# Designing a minibinder for Mini-circle protein

Target, Mini-circle protein: MALSDVEPRLDSADPARQLVAYLDYYRATVARKTAGLTDDELRTSRLPSGWTPLGLLSHLVHMEQRWFVWGFLAERVDEPWGDHAGGTDDGRWVEPDGVTAADLVARLHAGGERTTAILTSVPLETRGAVGGRFDADAGPPPTLAWIGFHVLQEYARHAGHLDIARELADGSTGE

Starting binder: MYDYDEQDFAKVYQRLLNRGYNLDNGDIPFDDFEDVFEQYLRDRNLPAPDDYEAAYDKFQRMLRSGKLRRLVFS

A model of the two together, with the target as the first chain:
Amino acid sequence: MALSDVEPRLDSADPARQLVAYLDYYRATVARKTAGLTDDELRTSRLPSGWTPLGLLSHLVHMEQRWFVWGFLAERVDEPWGDHAGGTDDGRWVEPDGVTAADLVARLHAGGERTTAILTSVPLETRGAVGGRFDADAGPPPTLAWIGFHVLQEYARHAGHLDIARELADGSTGE
Amino acid sequence: MYDYDEQDFAKVYQRLLNRGYNLDNGDIPFDDFEDVFEQYLRDRNLPAPDDYEAAYDKFQRMLRSGKLRRLVFS
Repeated sequence: MALSDVEPRLDSADPARQLVAYLDYYRATVARKTAGLTDDELRTSRLPSGWTPLGLLSHLVHMEQRWFVWGFLAERVDEPWGDHAGGTDDGRWVEPDGVTAADLVARLHAGGERTTAILTSVPLETRGAVGGRFDADAGPPPTLAWIGFHVLQEYARHAGHLDIARELADGSTGE
Repeated sequence: MYDYDEQDFAKVYQRLLNRGYNLDNGDIPFDDFEDVFEQYLRDRNLPAPDDYEAAYDKFQRMLRSGKLRRLVFS
């Protein structure tokens, strides 16, 4: 049975619930677009820039965690840049050794549960904590609203990248 | 003698953005960089560089390469 993307409801008025719904929508989208590709296909780049679908999925997992857990909550995370070679931001995503798409999708959903709890527990105007990703020396931390929209646009943009990569891999299309 | 690291320059970059500078072209005038960098150094009790042009050149390279944007926004 083919999975389809179910658009969030038109009648939702609460911005926090809208952010949750669209983030859930995009997590389902990226999970669907990586399903049905072999491990070799997921680790093959179809772009001159060298990124792969598995690396993109790893990036989304780490990116969401960096903003909500390490950022907003200021909670320590292991390897906050684990989506990059050497654990540093070198502008290139890497595929983690011995990690499957199923493992990353499970982490994506677990991270999403953390994000949902955060987005529904405090006002969107609340600023992130200091001591994790954010440092008072750089200026005030961003608000939960800013973080939510930044993560949402990351998902939306990369879902579009994944759409193209999937079409190049096996001709599959669809939103 | 103090070797300013990527995070020092990322914080200067954030301060410039917070002040409304448009850094999308990968360029910032020297005087604008210097003003914000000096304030950052004072706020952190860090020593001034021996050579402000060298610090500026390093910042500009990181800005043009996209490194600063990635450090702050990835």

The structures and changes in binding described here all come from computation, not measurement.

## Contacts from helices 1, 2 and 4

What does Arg44Glu+Phe73Asp do to the starting binder, the first parent?

Prediction: A large loss. In the parent, Arg44 in helix 2 forms a salt bridge with target Asp137, while Phe73 in helix 4 rests against target Trp146. The mutant cannot be placed reliably on the target. Repulsion between Glu44 and Asp137 may contribute, but neither swap is tested alone.

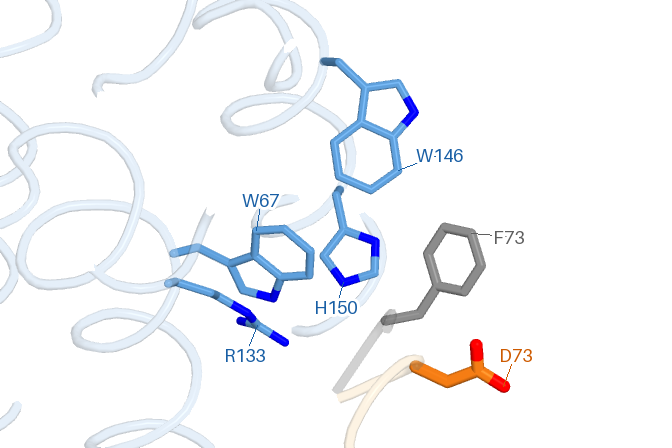
Phe73Asp, with the old side chain gray, the new one orange, and target residues including Trp146 and His150 blue. Dashes in these pictures mark polar contacts in a single prediction; the text goes by what most predictions agree on, which may be fewer bonds.

How does Glu6Asp+Gln7Thr+Lys67Arg compare with the parent?

Prediction: It underperforms in silico. Binder positions 6 and 7, in helix 1, make no steady target contact before or after. In helix 4, position 67 trades a hydrogen bond to the backbone of target Asp89 for a salt bridge with its side chain. These contacts do not explain the loss.

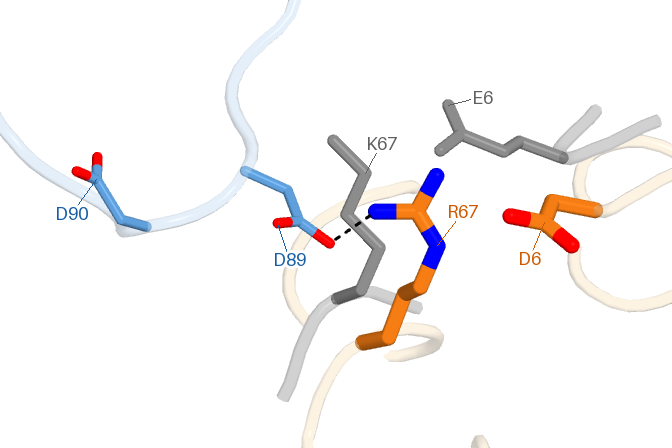
Lys67Arg and Glu6Asp, shown with target Asp89 and Asp90.

What follows from Lys67Arg+Phe73Asn?

Prediction: The modelled interface deteriorates sharply. The parent's helix 4 has hydrogen bonds from Lys67 to target Asp89, and from the Phe73 backbone to target His150. Asparagine replaces an aromatic ring with a small polar group, but the mutant's placement is too uncertain to show which contacts survive.

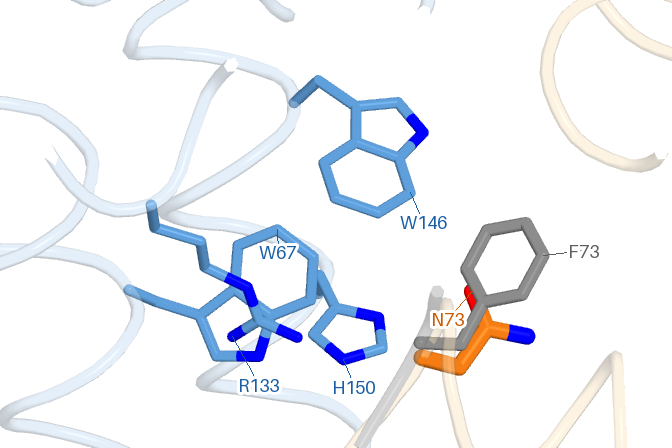
Phe73Asn with target Trp67, Arg133, Trp146 and His150.

## The C-terminal tail

How does Ser74Ile, at the binder's last residue, fare?

Prediction: This mutant underperforms in silico. Ser74 touches target Trp81, and its backbone hydrogen-bonds to target Arg66 and Arg133. Isoleucine keeps only the Arg66 bond, and binder Arg70 loses contact with target Gly91. A branched, nonpolar side chain may fit poorly here.

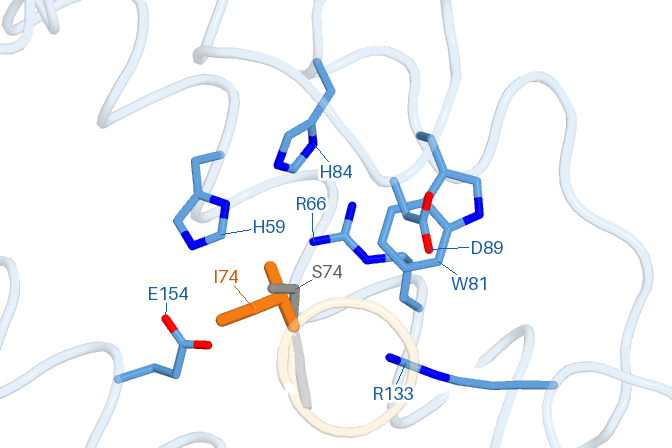
Ser74Ile among target residues including Arg66, Trp81 and Arg133.

What about Ser74Trp?

Prediction: The swap brings a predicted loss. Tryptophan lies against target His84 and retains the backbone bond to target Arg66, but gives up the Arg133 and Trp81 contacts. Both larger replacements lose these same partners, suggesting that serine's small size suits the site.

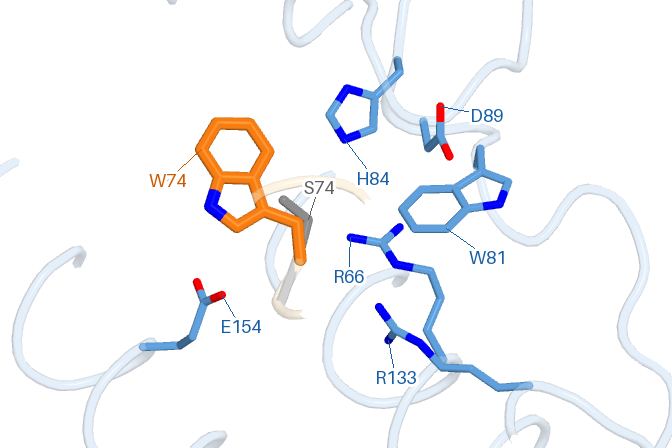
Ser74Trp with target Arg66, Trp81, His84 and Arg133.

## Side chains facing the target's loops

Does Asn18Leu in helix 1 make a difference?

Prediction: The modelled interface holds about level, and the parent stays. Asn18's hydrogen bond to the backbone of target Ala138 gives way to leucine packing against target Gly139. One contact may roughly offset the other.

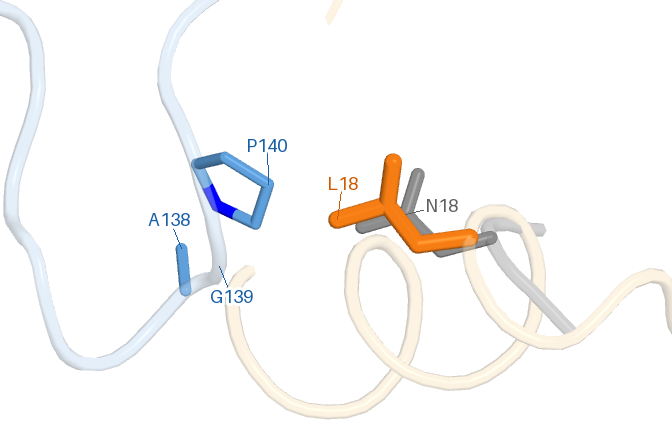
Asn18Leu beside target Ala138, Gly139 and Pro140.

What comes of Glu6Asp+Lys67Arg+Phe73Asn?

Prediction: The mutant underperforms by a wide margin in silico. The parent's Glu6 has no steady partner, whereas Lys67 and Phe73 engage target Asp89, Trp146 and His150. No dependable bound arrangement emerges after the swaps, so the loss cannot be traced to a particular contact.

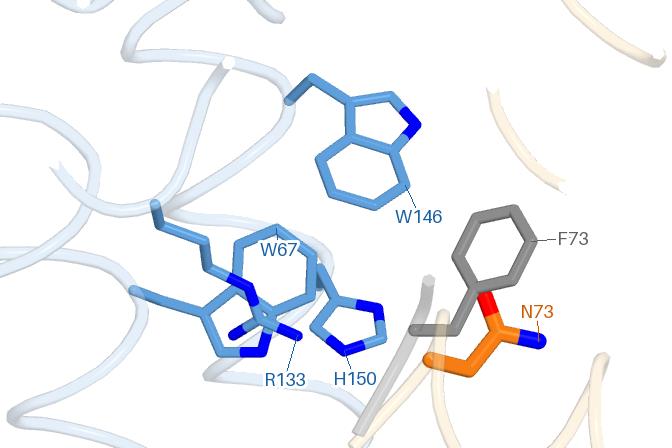
The Phe73Asn swap, with target residues including Trp146 and His150.

How does helix 4 take Arg70Tyr?

Prediction: The modelled interface deteriorates. Arg70 forms a salt bridge with target Asp89 and touches target Gly91. Tyrosine instead sits against target Trp81 and His84, hydrogen-bonding to the latter, while binder Ser74 loses its Trp81 contact. The ring's new contacts apparently do not make up for the charge pair.

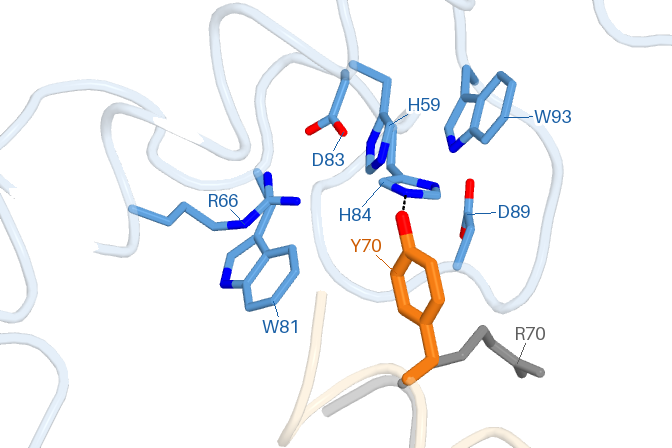
Arg70Tyr amid target residues including Trp81, His84 and Asp89.

And Lys67Tyr, one helical turn earlier?

Prediction: A loss relative to the parent. The hydrogen bond moves from the backbone of target Asp89 to that of Gly87, and the ring lies along target residues 87 to 89. Binder Leu71 and Ser74 gain backbone hydrogen bonds, but binder Lys11, Arg44 and Ser74 lose packing. Those losses, or the missing positive charge, may outweigh the gains.

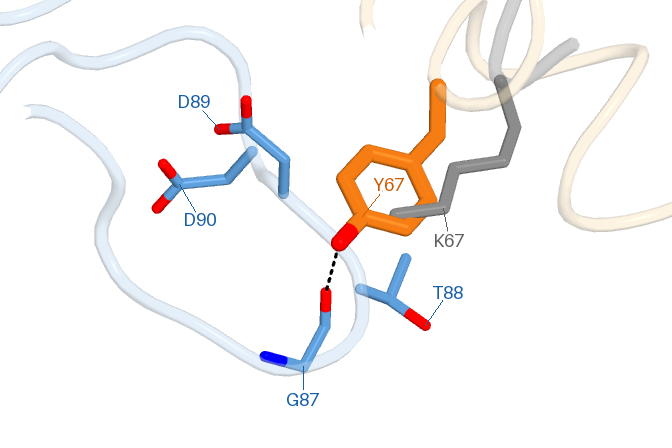
Lys67Tyr with target Gly87, Thr88, Asp89 and Asp90.

Where does Lys11His+Arg15Asp+Phe73Asn lead?

Prediction: To a large predicted loss. In the parent's helix 1, Lys11 pairs with target Asp135 and Arg15 bonds to the backbone of target Asp137. The mutant has no trustworthy docked position. Removing positive charge and adding an acid beside this acidic loop is plausibly costly, though inseparable here from removing the Phe73 ring.

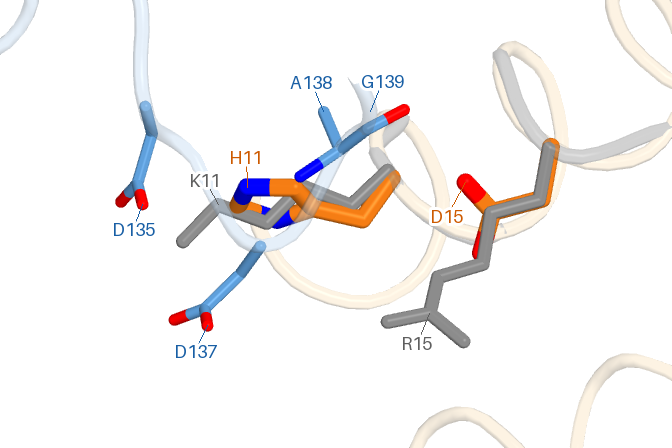
Lys11His and Arg15Asp overlaid on the parent's pose, with target Asp135, Asp137, Ala138 and Gly139.

What is the effect of Gln7Thr+Gln39Lys+Phe73Asn?

Prediction: The mutant outperforms in silico and becomes the parent. Neither glutamine had a steady partner. Now Thr7 touches target Trp70 and hydrogen-bonds to target Trp81, while Lys39 in helix 2 forms a salt bridge with target Asp137. Asn73 gives up target Trp146 but keeps the backbone bond to target His150.

The binder also shifts: its Lys11 leaves target Asp135 and Ala138 for Gly132 and Arg133, and its Arg15 takes over the Asp135 salt bridge. Lys39 is the only swap not seen earlier and complements the acidic loop, but the gain belongs to the combination.

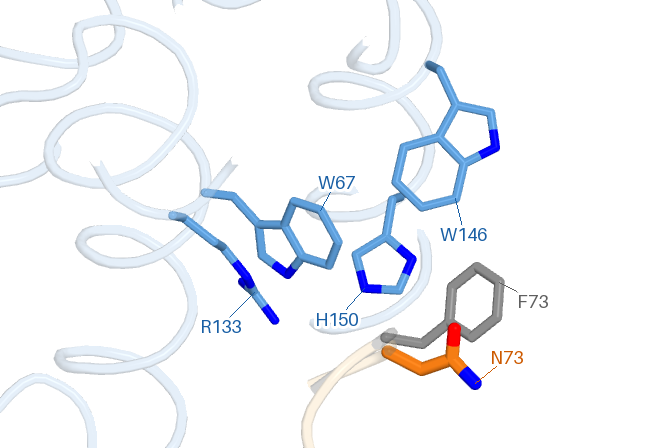
Phe73Asn alongside target Trp67, Arg133, Trp146 and His150.

## Along helices 1 and 4

What does Ala10Val do to this parent?

Prediction: The modelled interface improves, and the swap is carried forward. Neither residue at this helix 1 position steadily touches the target. Elsewhere, binder Ser65 and Lys67 gain hydrogen bonds to the backbones of target Thr88 and Ala85, and binder Leu71 meets target His84. Valine may act indirectly by adjusting the binder's own packing.

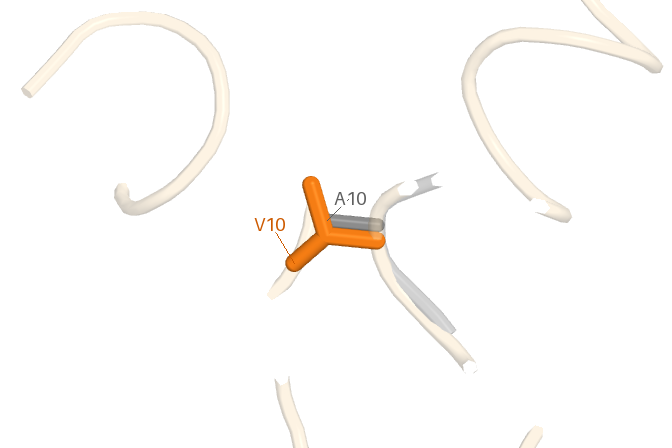
Ala10Val, with no target residue near enough to draw.

How does Glu6Asp+Lys67Arg fare?

Prediction: A gain, making this mutant the parent. Glu6 only grazed target Trp81 and Gly87, whereas the shorter Asp6 settles against Trp81. Lys67 bonded to the backbones of target Ala85 and Gly87. Arg67 instead bonds to that of target His84 and holds target Asp89 through packing, a backbone hydrogen bond and a salt bridge. Binder Ser65 loses its bond to target Thr88.

Arginine's broad charged group may help by reaching several partners. Both swaps appeared in earlier losing mutants, so their value seems to depend on the surrounding sequence and pose.

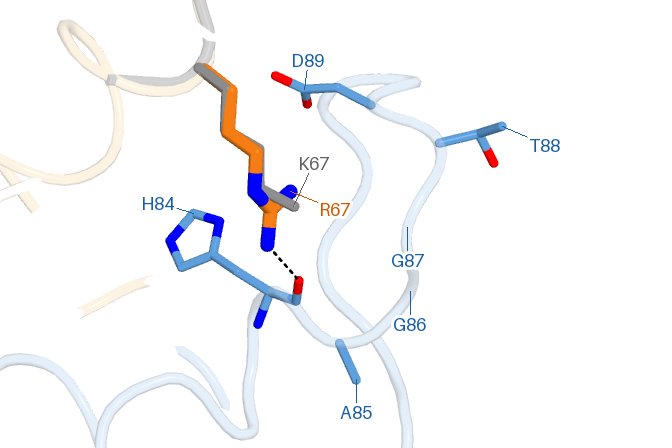
Lys67Arg with the target stretch from His84 to Asp89.

What happens with Asn18Arg+Leu68Phe+Val72Leu?

Prediction: The modelled interface deteriorates. Position 18 loses a hydrogen bond to the backbone of target Asp137, keeps touching Ala138 and adds Gly139. In helix 4, position 68 still has no steady target contact, and position 72 retains its backbone bond to target Arg133. The contacts single out no cause.

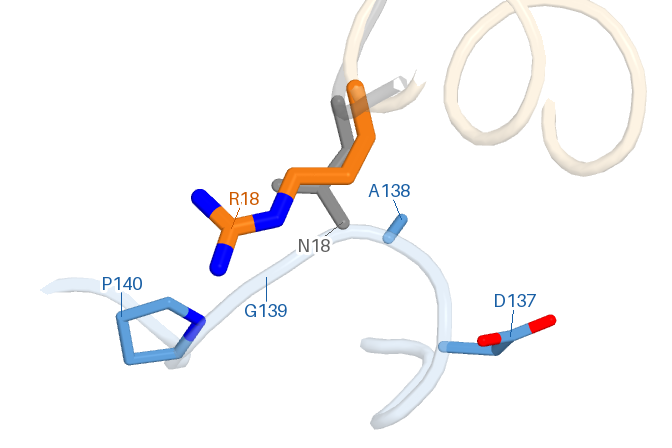
Asn18Arg beside target Asp137, Ala138, Gly139 and Pro140.

What does Asn18His do alone?

Prediction: It roughly matches the parent in silico and is not kept. Histidine lies against target Ala138 and Gly139 without asparagine's bond to the Asp137 backbone. Binder Arg19 picks up such a bond, perhaps compensating.

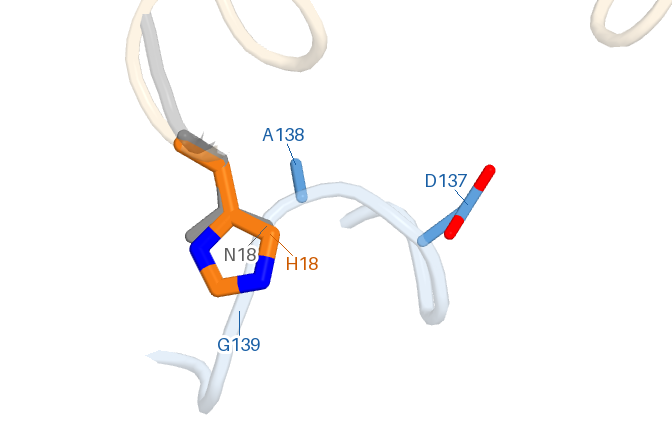
Asn18His with target Asp137, Ala138 and Gly139.

How does Thr7Trp+Lys11Gln compare?

Prediction: It underperforms in silico. Trp7 touches target Trp70, Trp81 and Arg133 but lacks threonine's hydrogen bond to Trp81. Gln11 loses lysine's bond to the backbone of target Gly132 and only brushes Arg133 and Asp135. Binder Ser74 gains the Trp81 contact that binder Asp6 loses, while binder Leu71 and Ser74 each shed a hydrogen bond. Added bulk seems a poor exchange for these polar contacts, though the swaps are not tested separately.

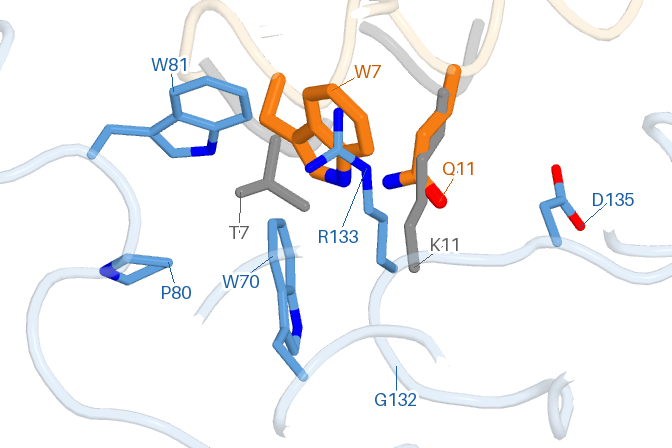
Thr7Trp and Lys11Gln with target residues including Trp70, Trp81, Gly132 and Arg133.

## The whole interface

The best design carries Glu6Asp+Gln7Thr+Ala10Val+Gln39Lys+Lys67Arg+Phe73Asn. It far outperforms the starting binder in silico, and its interface is modelled with confidence.

Final sequence: MYDYDDTDFVKVYQRLLNRGYNLDNGDIPFDDFEDVFEKYLRDRNLPAPDDYEAAYDKFQRMLRSGRLRRLVNS

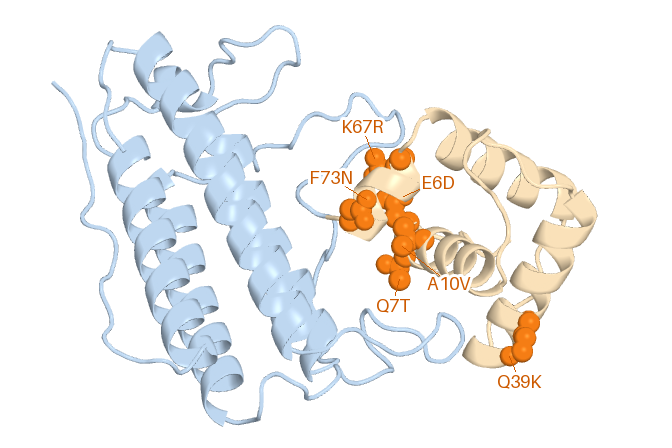
The final complex, with the target pale blue, the binder pale orange and side chains that differ from the start as orange spheres.

The predictions favor positive charge facing the target's acidic loops: binder Arg15, Arg19 and Lys39 around target Asp135 and Asp137, and binder Arg67 and Arg70 at target Asp89. In helix 1, they favor compact polar residues at 6 and 7 beside target Trp81, valine at 10, and lysine at 11 reaching target Gly132. Binder position 18 tolerates leucine or histidine in the parents tested.

Binder residues 71 to 74 attach largely through backbone hydrogen bonds, with Leu71 adding nonpolar packing against target Trp81 and His84. Small serine is preferred at 74, and position 73 can do without a ring, although only one tested combination removes it successfully.

The predictions argue against bulk at 74, tyrosine at 67 or 70 and, less certainly, new acidic side chains facing target Asp137. They also support retrying swaps once the pose has shifted, since a swap from a losing mutant can be part of a gain in another parent.